# Tuning a minibinder against a palm fructosidase inhibitor

The target is cell wall / vacuolar inhibitor of fructosidase 2-like, from Arecaceae.

Target sequence: MATILLFLRLSIAIRSTAASDANGNSTSRLDEVCKQTFDADLCIKALSIYPESQTFDFHGLAGLAVRAAASAAANISSYISGLLEEGSVEDDEDFQQCLYDCEENFVDAFDQLDELTVVIDNKEYEDVNLWVTVAETDRRMCDEGCKNASSEKKVKLVARSEEFSRLCGIVLNMTSFLATNHL

Starting binder: RRDFADLEKIEKIDEKEYKFLLKRLPKAENSGDPDAFYQAYMRVRSLRRRRKELRDFLKRLKRSR

Structure prediction before any mutation:
């Protein structure tokens, strides 16, 4: 009896070790899931920050993608707040005005995506598009409000805004796959 | 009175209304009327903020009881 239990424990350990072998074998669950998205490189980059990305199933990884998108929205809002507090845009009234509005837009986007975590937790994948469309609309309101501003600092805002949009697209890809494959 | 229970009922009504507004937003966009789309979006934004405030307030009431 003790010998059989020891072999069972060794078998489990061996399977775990084999599943996590060589760095050259990067075909992880995260890699397989991110290949279902239009931007696998961003998907891997954004989710690899979370330790849970190494152990979560497809459903859990979709939840992490929503968390990553929400964090991106919050980070953009904080970036804008920093620009406004530093006074680095005081001489550009048009850019300063649209930055105040953009800060609110990305707070709104964060709140939208935070609520989307409940939708994902309930496995209501067919409803995710409704939630993401509004978060993307929040982002577009910022872009539209700042379209006429000219500042070198707008380049960084636009780049961060575009990455947020791609993260939203990744969320849609993952949840559409889950909805279609009944996972 | 029964302020907590009444507020919970209001929150559930607001949640149903919110999902209804979310479903209508793509239709307003596809109508090709930018003013209709903007107004639909502003209703979503307003109700989302109200719902967040109400839910935060209910959390405080639960914690204090």
């Amino acid at each position: 009896m003790a010998t059989i239990l020891l072999f069972l424990r060794l078998s489990i350990a061996i399977r775990s070790t084999a599943a996590s072998d060589a760095n050259g074998n990067s075909t992880s669950r995260l890699d397989e899931v991110c290949k279902q998205t239009f931007d696998a490189d961003l998907c891997i980059k954004a989710l690899s920050i979370y330790p849970e990305s190494q152990t979560f199933d497809f459903h859990g990884l979709a939840g992490l993608a929503v968390r990553a998108a929400a964090s991106a929205a919050a980070n953009i809002s904080s970036y804008i707040s920093g620009l406004l507090e530093e006074g680095s845009v005081e001489d550009d009234e048009d850019f300063q005005q649209c930055l105040y509005d953009c800060e609110e837009n990305f707070v709104d986007a964060f709140d939208q995506l935070d609520e989307l975590t409940v939708v994902i937790d309930n496995k209501e994948y067919e409803d995710v598009n409704l939630w993401v469309t509004v978060a993307e609309t929040d982002r577009r309101m910022c872009d539209e409000g700042c379209k006429n501003a000219s500042s070198e600092k707008k380049v960084k805002l636009v780049a961060r805004s575009e990455e947020f949009s791609r993260l939203c697209g990744i969320v849609l890809n993952m949840t559409s796959f889950l909805a279609t494959n009944h996972l | 009175r029964r302020d907590f229970a009444d507020l919970e009922k209001i929150e559930k009504i607001d949640e149903k209304e919110y999902k209804f507004l979310l479903k209508r937003l793509p239709k307003a966009e596809n109508s090709g009327d930018p003013d209709a789309f903007y107004q639909a979006y502003m209703r979503v934004r307003s109700l989302r903020r109200r719902r967040k405030e109400l839910r935060d307030f209910l959390k405080r009431l639960k914690r204090s009881r």

All structures and binding outcomes here are computed, and none comes from measurement.

## Helix 1 and the aromatic residues of helix 2

Q: In binder helix 1, L22 packs against target L130, W131 and V134, while P26 has no stable contact. What is L22A+P26I likely to do to binding?

A: Likely enhance it, so this mutant becomes the incumbent, the best design so far. A22 retains L130 and W131, and I26 reaches target T133. Binder L25 and Y38 gain packing on target T137 and M141, although binder R45 loses two salt bridges. Replacing proline may steady the helix, but neither mutation is tested alone.

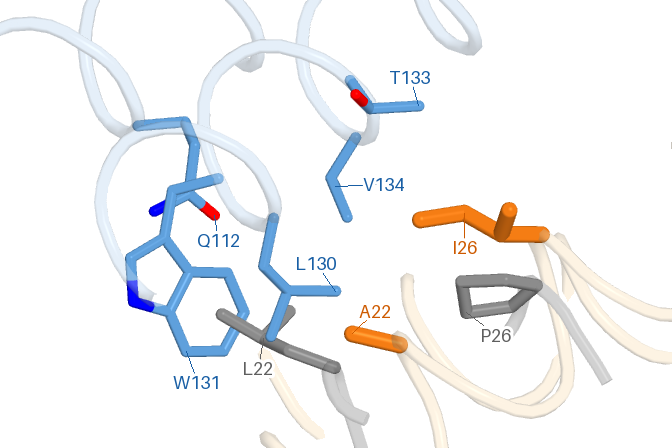
L22A+P26I beside target L130, W131, T133 and V134, with old side chains gray, new ones orange and target residues blue. Dashes in these pictures mark polar contacts in a single prediction; the text goes by what most predictions agree on, which may be fewer bonds.

Q: Binder L25 rests on target T137, and I26 on T133. How does L25K+I26A compare with the incumbent?

A: It probably underperforms by a wide margin, and no reliable docking emerges. Putting a charge into a packed site while shortening its neighbor may dismantle this patch.

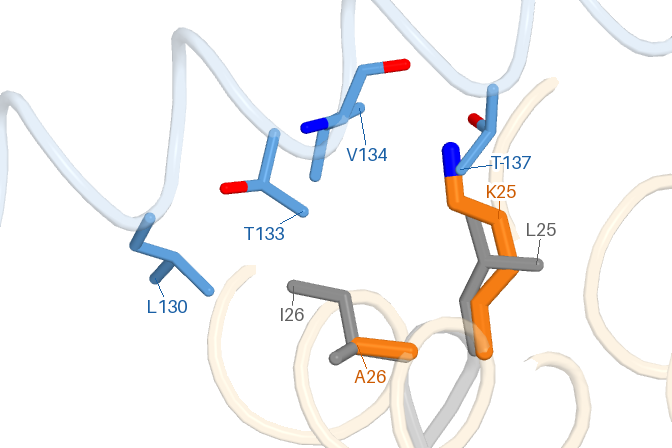
L25K+I26A overlaid on the incumbent's pose, near target L130, T133, V134 and T137.

Q: In helix 2, binder Y41 packs against target T137, D138 and M141 and hydrogen-bonds to N105 and D138. Does Y41F bind more tightly or more loosely?

A: Neither; it is predicted to bind about as well, and the incumbent stays. F41 loses the hydrogen bonds but keeps all three packing partners, suggesting that the ring suffices in this background.

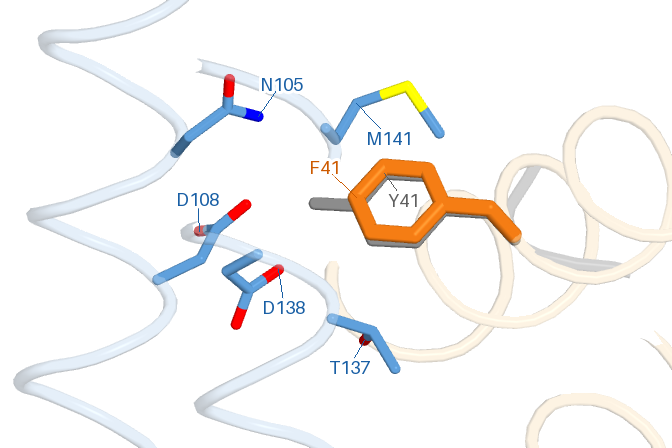
Y41F beside target N105, T137, D138 and M141.

Q: Binder A22 touches target L130 and W131, and F37 touches T137 and M141. Is A22H+F37Y a better binder, worse or equivalent?

A: Much worse, by prediction, with no dependable placement on the target. Both mutations add polarity at largely nonpolar contacts, and either could be responsible.

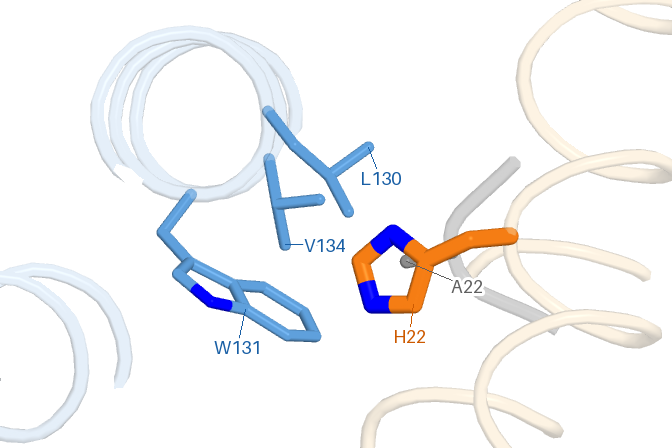
A22H overlaid on the incumbent's pose, near target L130, W131 and V134.

Q: Return to binder L25 and I26, on target T137 and T133. What is L25H+I26L likely to do to binding?

A: Likely diminish it sharply. H25 packs on both threonines and hydrogen-bonds to T137, while L26 touches target L130 and T133. Elsewhere, contacts come and go, with binder R55 losing its salt bridge to target E115. The local contacts look reasonable and do not explain the drop.

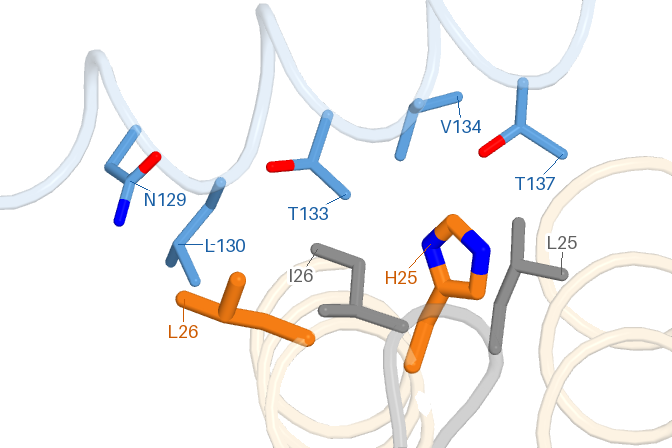
L25H+I26L beside target L130, T133, V134 and T137.

## Helix 2 and the target's acidic residues

Q: Binder Y41 sits on target T137, D138 and M141, and K52 forms a salt bridge with target D111. How does Y41F+K52E compare with the incumbent?

A: It probably falls far short. F41 packs as before, but E52 sets a negative charge beside D111, and binder R48 loses its bridge to target D138. Since Y41F alone is neutral in this background, the charge reversal is the likelier cause.

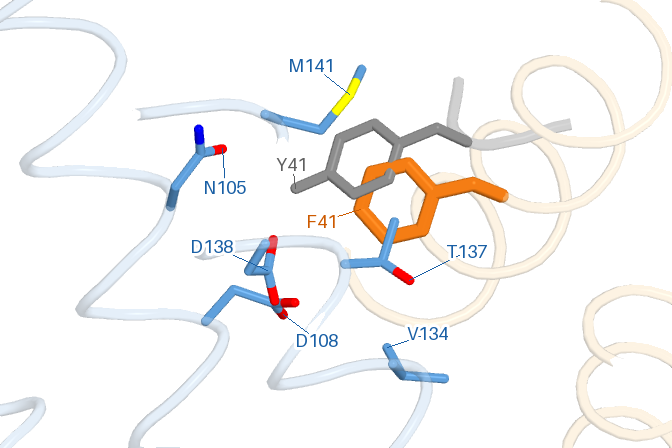
Y41F, from Y41F+K52E, beside target N105, T137, D138 and M141.

Q: Binder Y41 holds those same contacts, and R51 pairs with target E115. Does Y41A+R51F bind more tightly or more loosely?

A: Far more loosely, in the model. A41 only grazes target T137 and M141, and F51 finds no lasting partner. Ring packing and a salt bridge disappear together, so their costs cannot be separated.

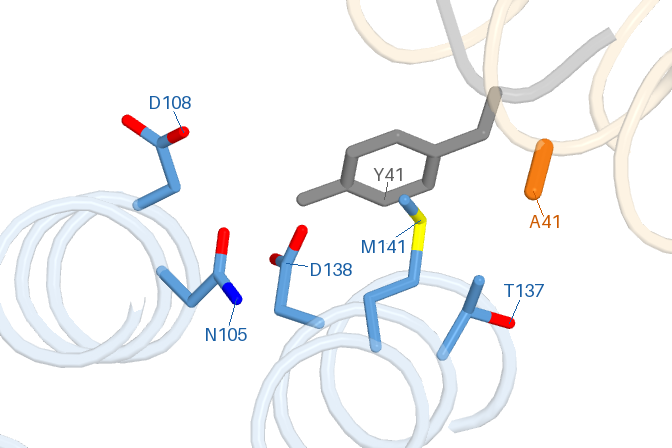
Y41A, from Y41A+R51F, beside target T137, D138 and M141.

Q: Binder R55 also pairs with target E115. Is R55Y better, worse or equivalent?

A: The prediction is much worse. Y55 scarcely reaches E115, and binder R51 loses its own bridge to that glutamate. This single mutation suggests that E115 needs a positive partner here, which tyrosine cannot supply.

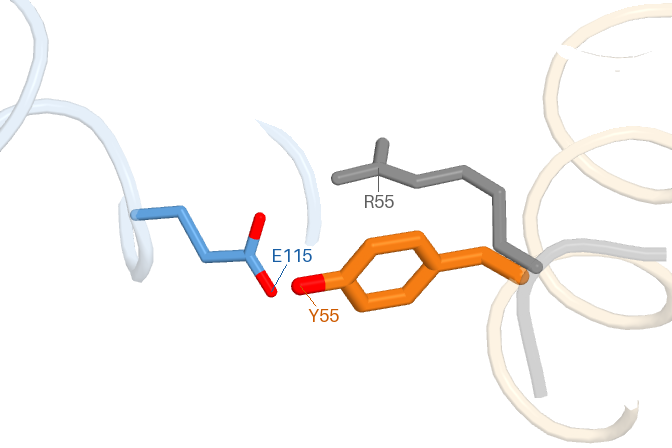
R55Y beside target E115.

Q: Binder R48 forms salt bridges with target D108 and D138. What is R48E likely to do to binding?

A: Likely enhance it, and this mutant becomes the incumbent. E48 packs against and hydrogen-bonds to target Q112, despite lying near the like charges of D108 and E115. Binder Y18 gains packing on target V134, and R45 now bridges target E104, D108 and D138. Perhaps removing one arginine lets its neighbor serve the acidic patch, though simple charge matching would not predict the gain.

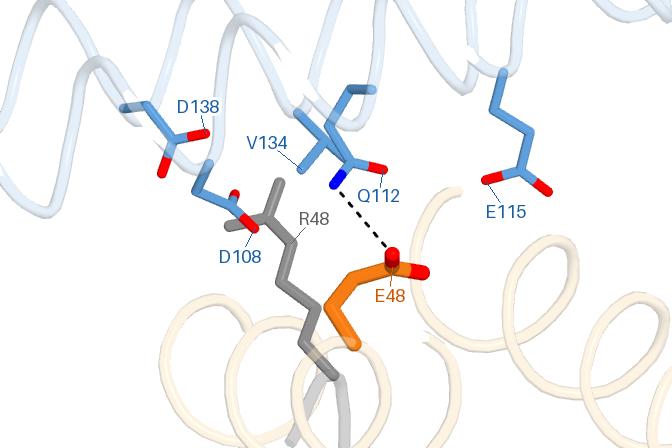
R48E beside target D108, Q112, E115 and D138.

## Near the turn between the helices

Q: Binder E29 pairs with target R140, and Y38 packs on target M141. How does E29Y+Y38H compare with the new incumbent?

A: It probably does far worse, and its position on the target is uncertain. The mutant gives up the acid facing R140 and puts a smaller, more polar ring at the methionine contact; either might matter.

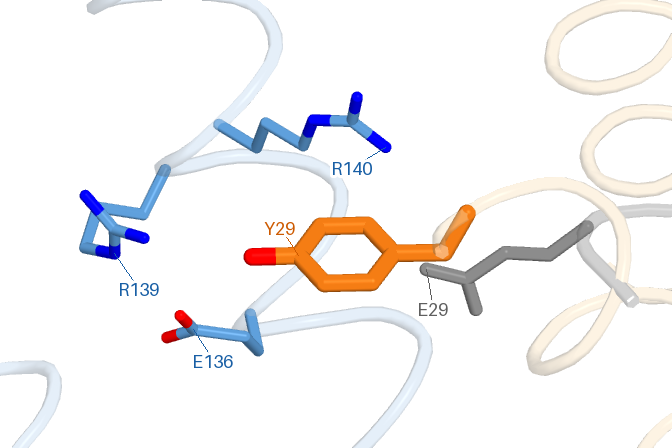
E29Y, from E29Y+Y38H, beside target E136, R139 and R140.

Q: Binder P34, early in helix 2, has no consistent target contact. Does P34D bind more tightly or more loosely?

A: Much more loosely, as predicted, with no convincing complex. Contacts offer no explanation. Proline may help set the turn that aligns the two helices.

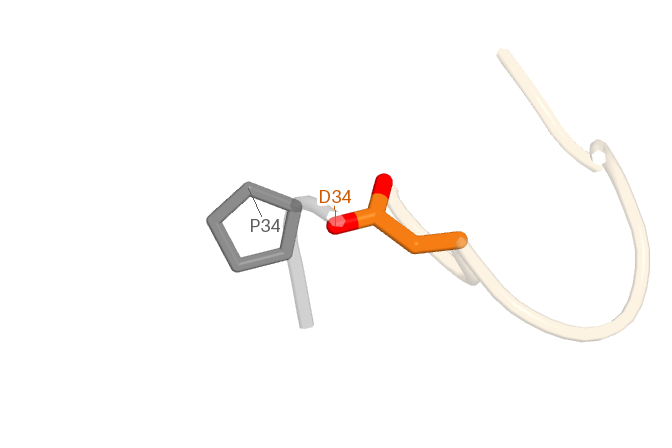
P34D overlaid on the incumbent's pose, with no target residue near enough to draw.

## Across both helices

Q: Binder L25 now packs on target T133, V134 and T137, while K52 packs and pairs with D111. Is L25M+K52E better, worse or equivalent?

A: Predicted to be far worse, without a trustworthy docking. Repulsion from D111 would fit both K52E mutants, but the more flexible methionine may contribute.

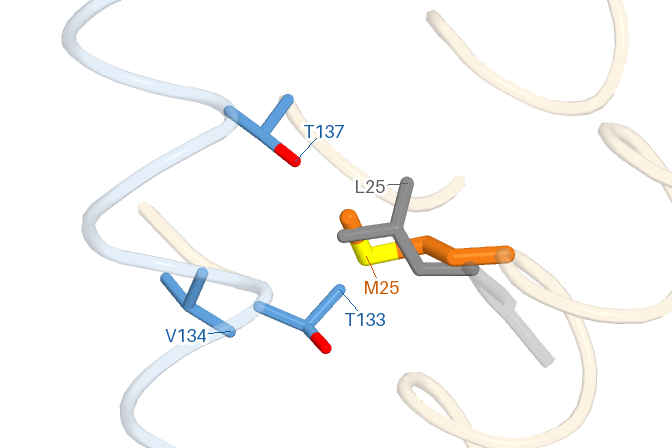
L25M, from L25M+K52E, overlaid on the incumbent's pose near target T133, V134 and T137.

Q: With E48 in place, binder Y41 packs on target T137, D138 and M141 and hydrogen-bonds to D138. What is Y41F likely to do to binding now?

A: Likely diminish it greatly; the model no longer settles on a binding mode. The same mutation is neutral with R48 present. Possibly the hydroxyl's bond to D138 matters more once R48 no longer engages that aspartate.

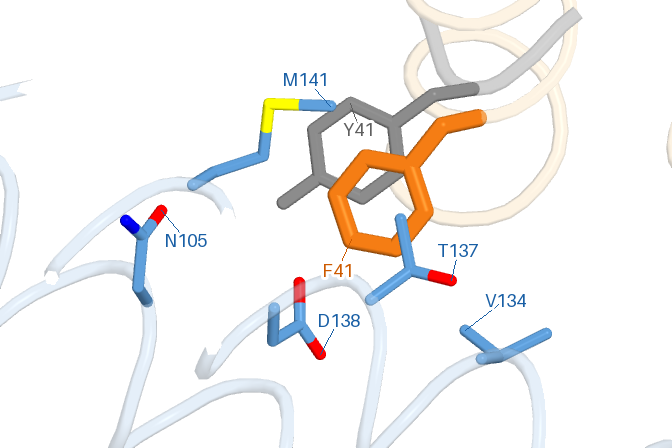
Y41F overlaid on the incumbent's pose, near target T137, D138 and M141.

Q: Binder R45 bridges target E104, D108 and D138 and hydrogen-bonds to N105, while R49 only brushes E104. How does R45Y+R49K compare with the incumbent?

A: It probably underperforms badly, and no clear complex forms. Losing R45's charge network is the more plausible cause, since R49K is conservative, but neither mutation is isolated.

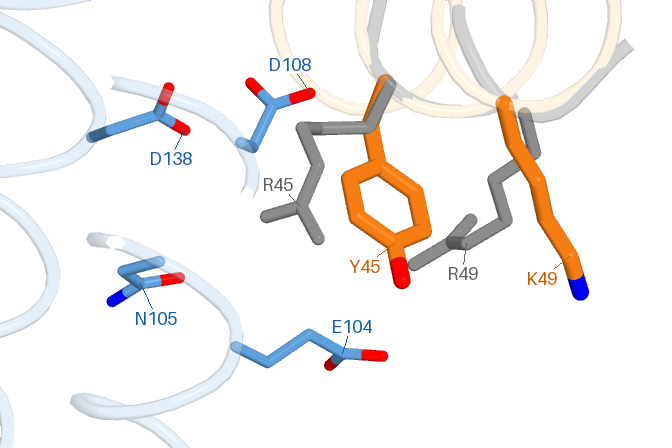
R45Y+R49K overlaid on the incumbent's pose, near target E104, N105, D108 and D138.

Q: Binder R49 skims target E104, and R55 pairs with E115. Does R49A+R55Y bind more tightly or more loosely?

A: Far more loosely, by prediction, with its placement unresolved. This agrees with R55Y alone in the earlier background, though R49A may add to the loss.

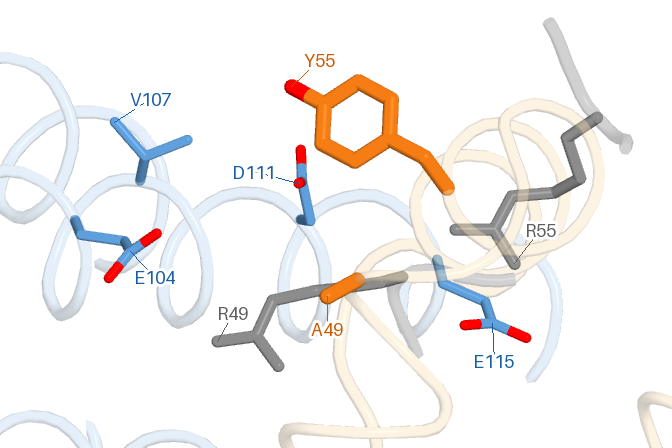
R49A+R55Y overlaid on the incumbent's pose, near target E104, V107, D111 and E115.

## What the target wants

The best design carries L22A+P26I+R48E. It is predicted to bind better than the start, with a confidently modelled interface.

Final binder: RRDFADLEKIEKIDEKEYKFLAKRLIKAENSGDPDAFYQAYMRVRSLERRRKELRDFLKRLKRSR

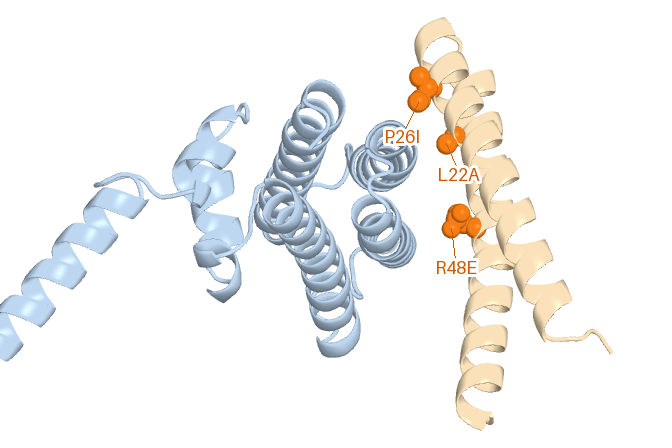
The final complex, with the target pale blue, the binder pale orange and side chains that differ from the start as orange spheres.

The predictions favor nonpolar packing along the target helix running from L130 to M141. Binder A22, L25 and I26 cover one part, flanked by Y18 and K19, while F37, Y38, Y41 and V44 cover the rest. Position 41 is safest as tyrosine, whose hydroxyl reaches target D138.

Around this patch, they favor specific charge pairs: binder R45 with target E104, D108 and D138, K52 with D111, R51 and R55 with E115, K19 with D127, and E29 with R140. Position 48 is the exception, where glutamate contacting target Q112 is preferred to arginine.

The predictions argue against tyrosine at binder position 55, aspartate in place of P34, and phenylalanine at 41 once E48 is present. On weaker evidence from paired mutations, they also disfavor an acid at 52, aromatics replacing E29, R45 or R51, and polar substitutions at A22, L25 or F37.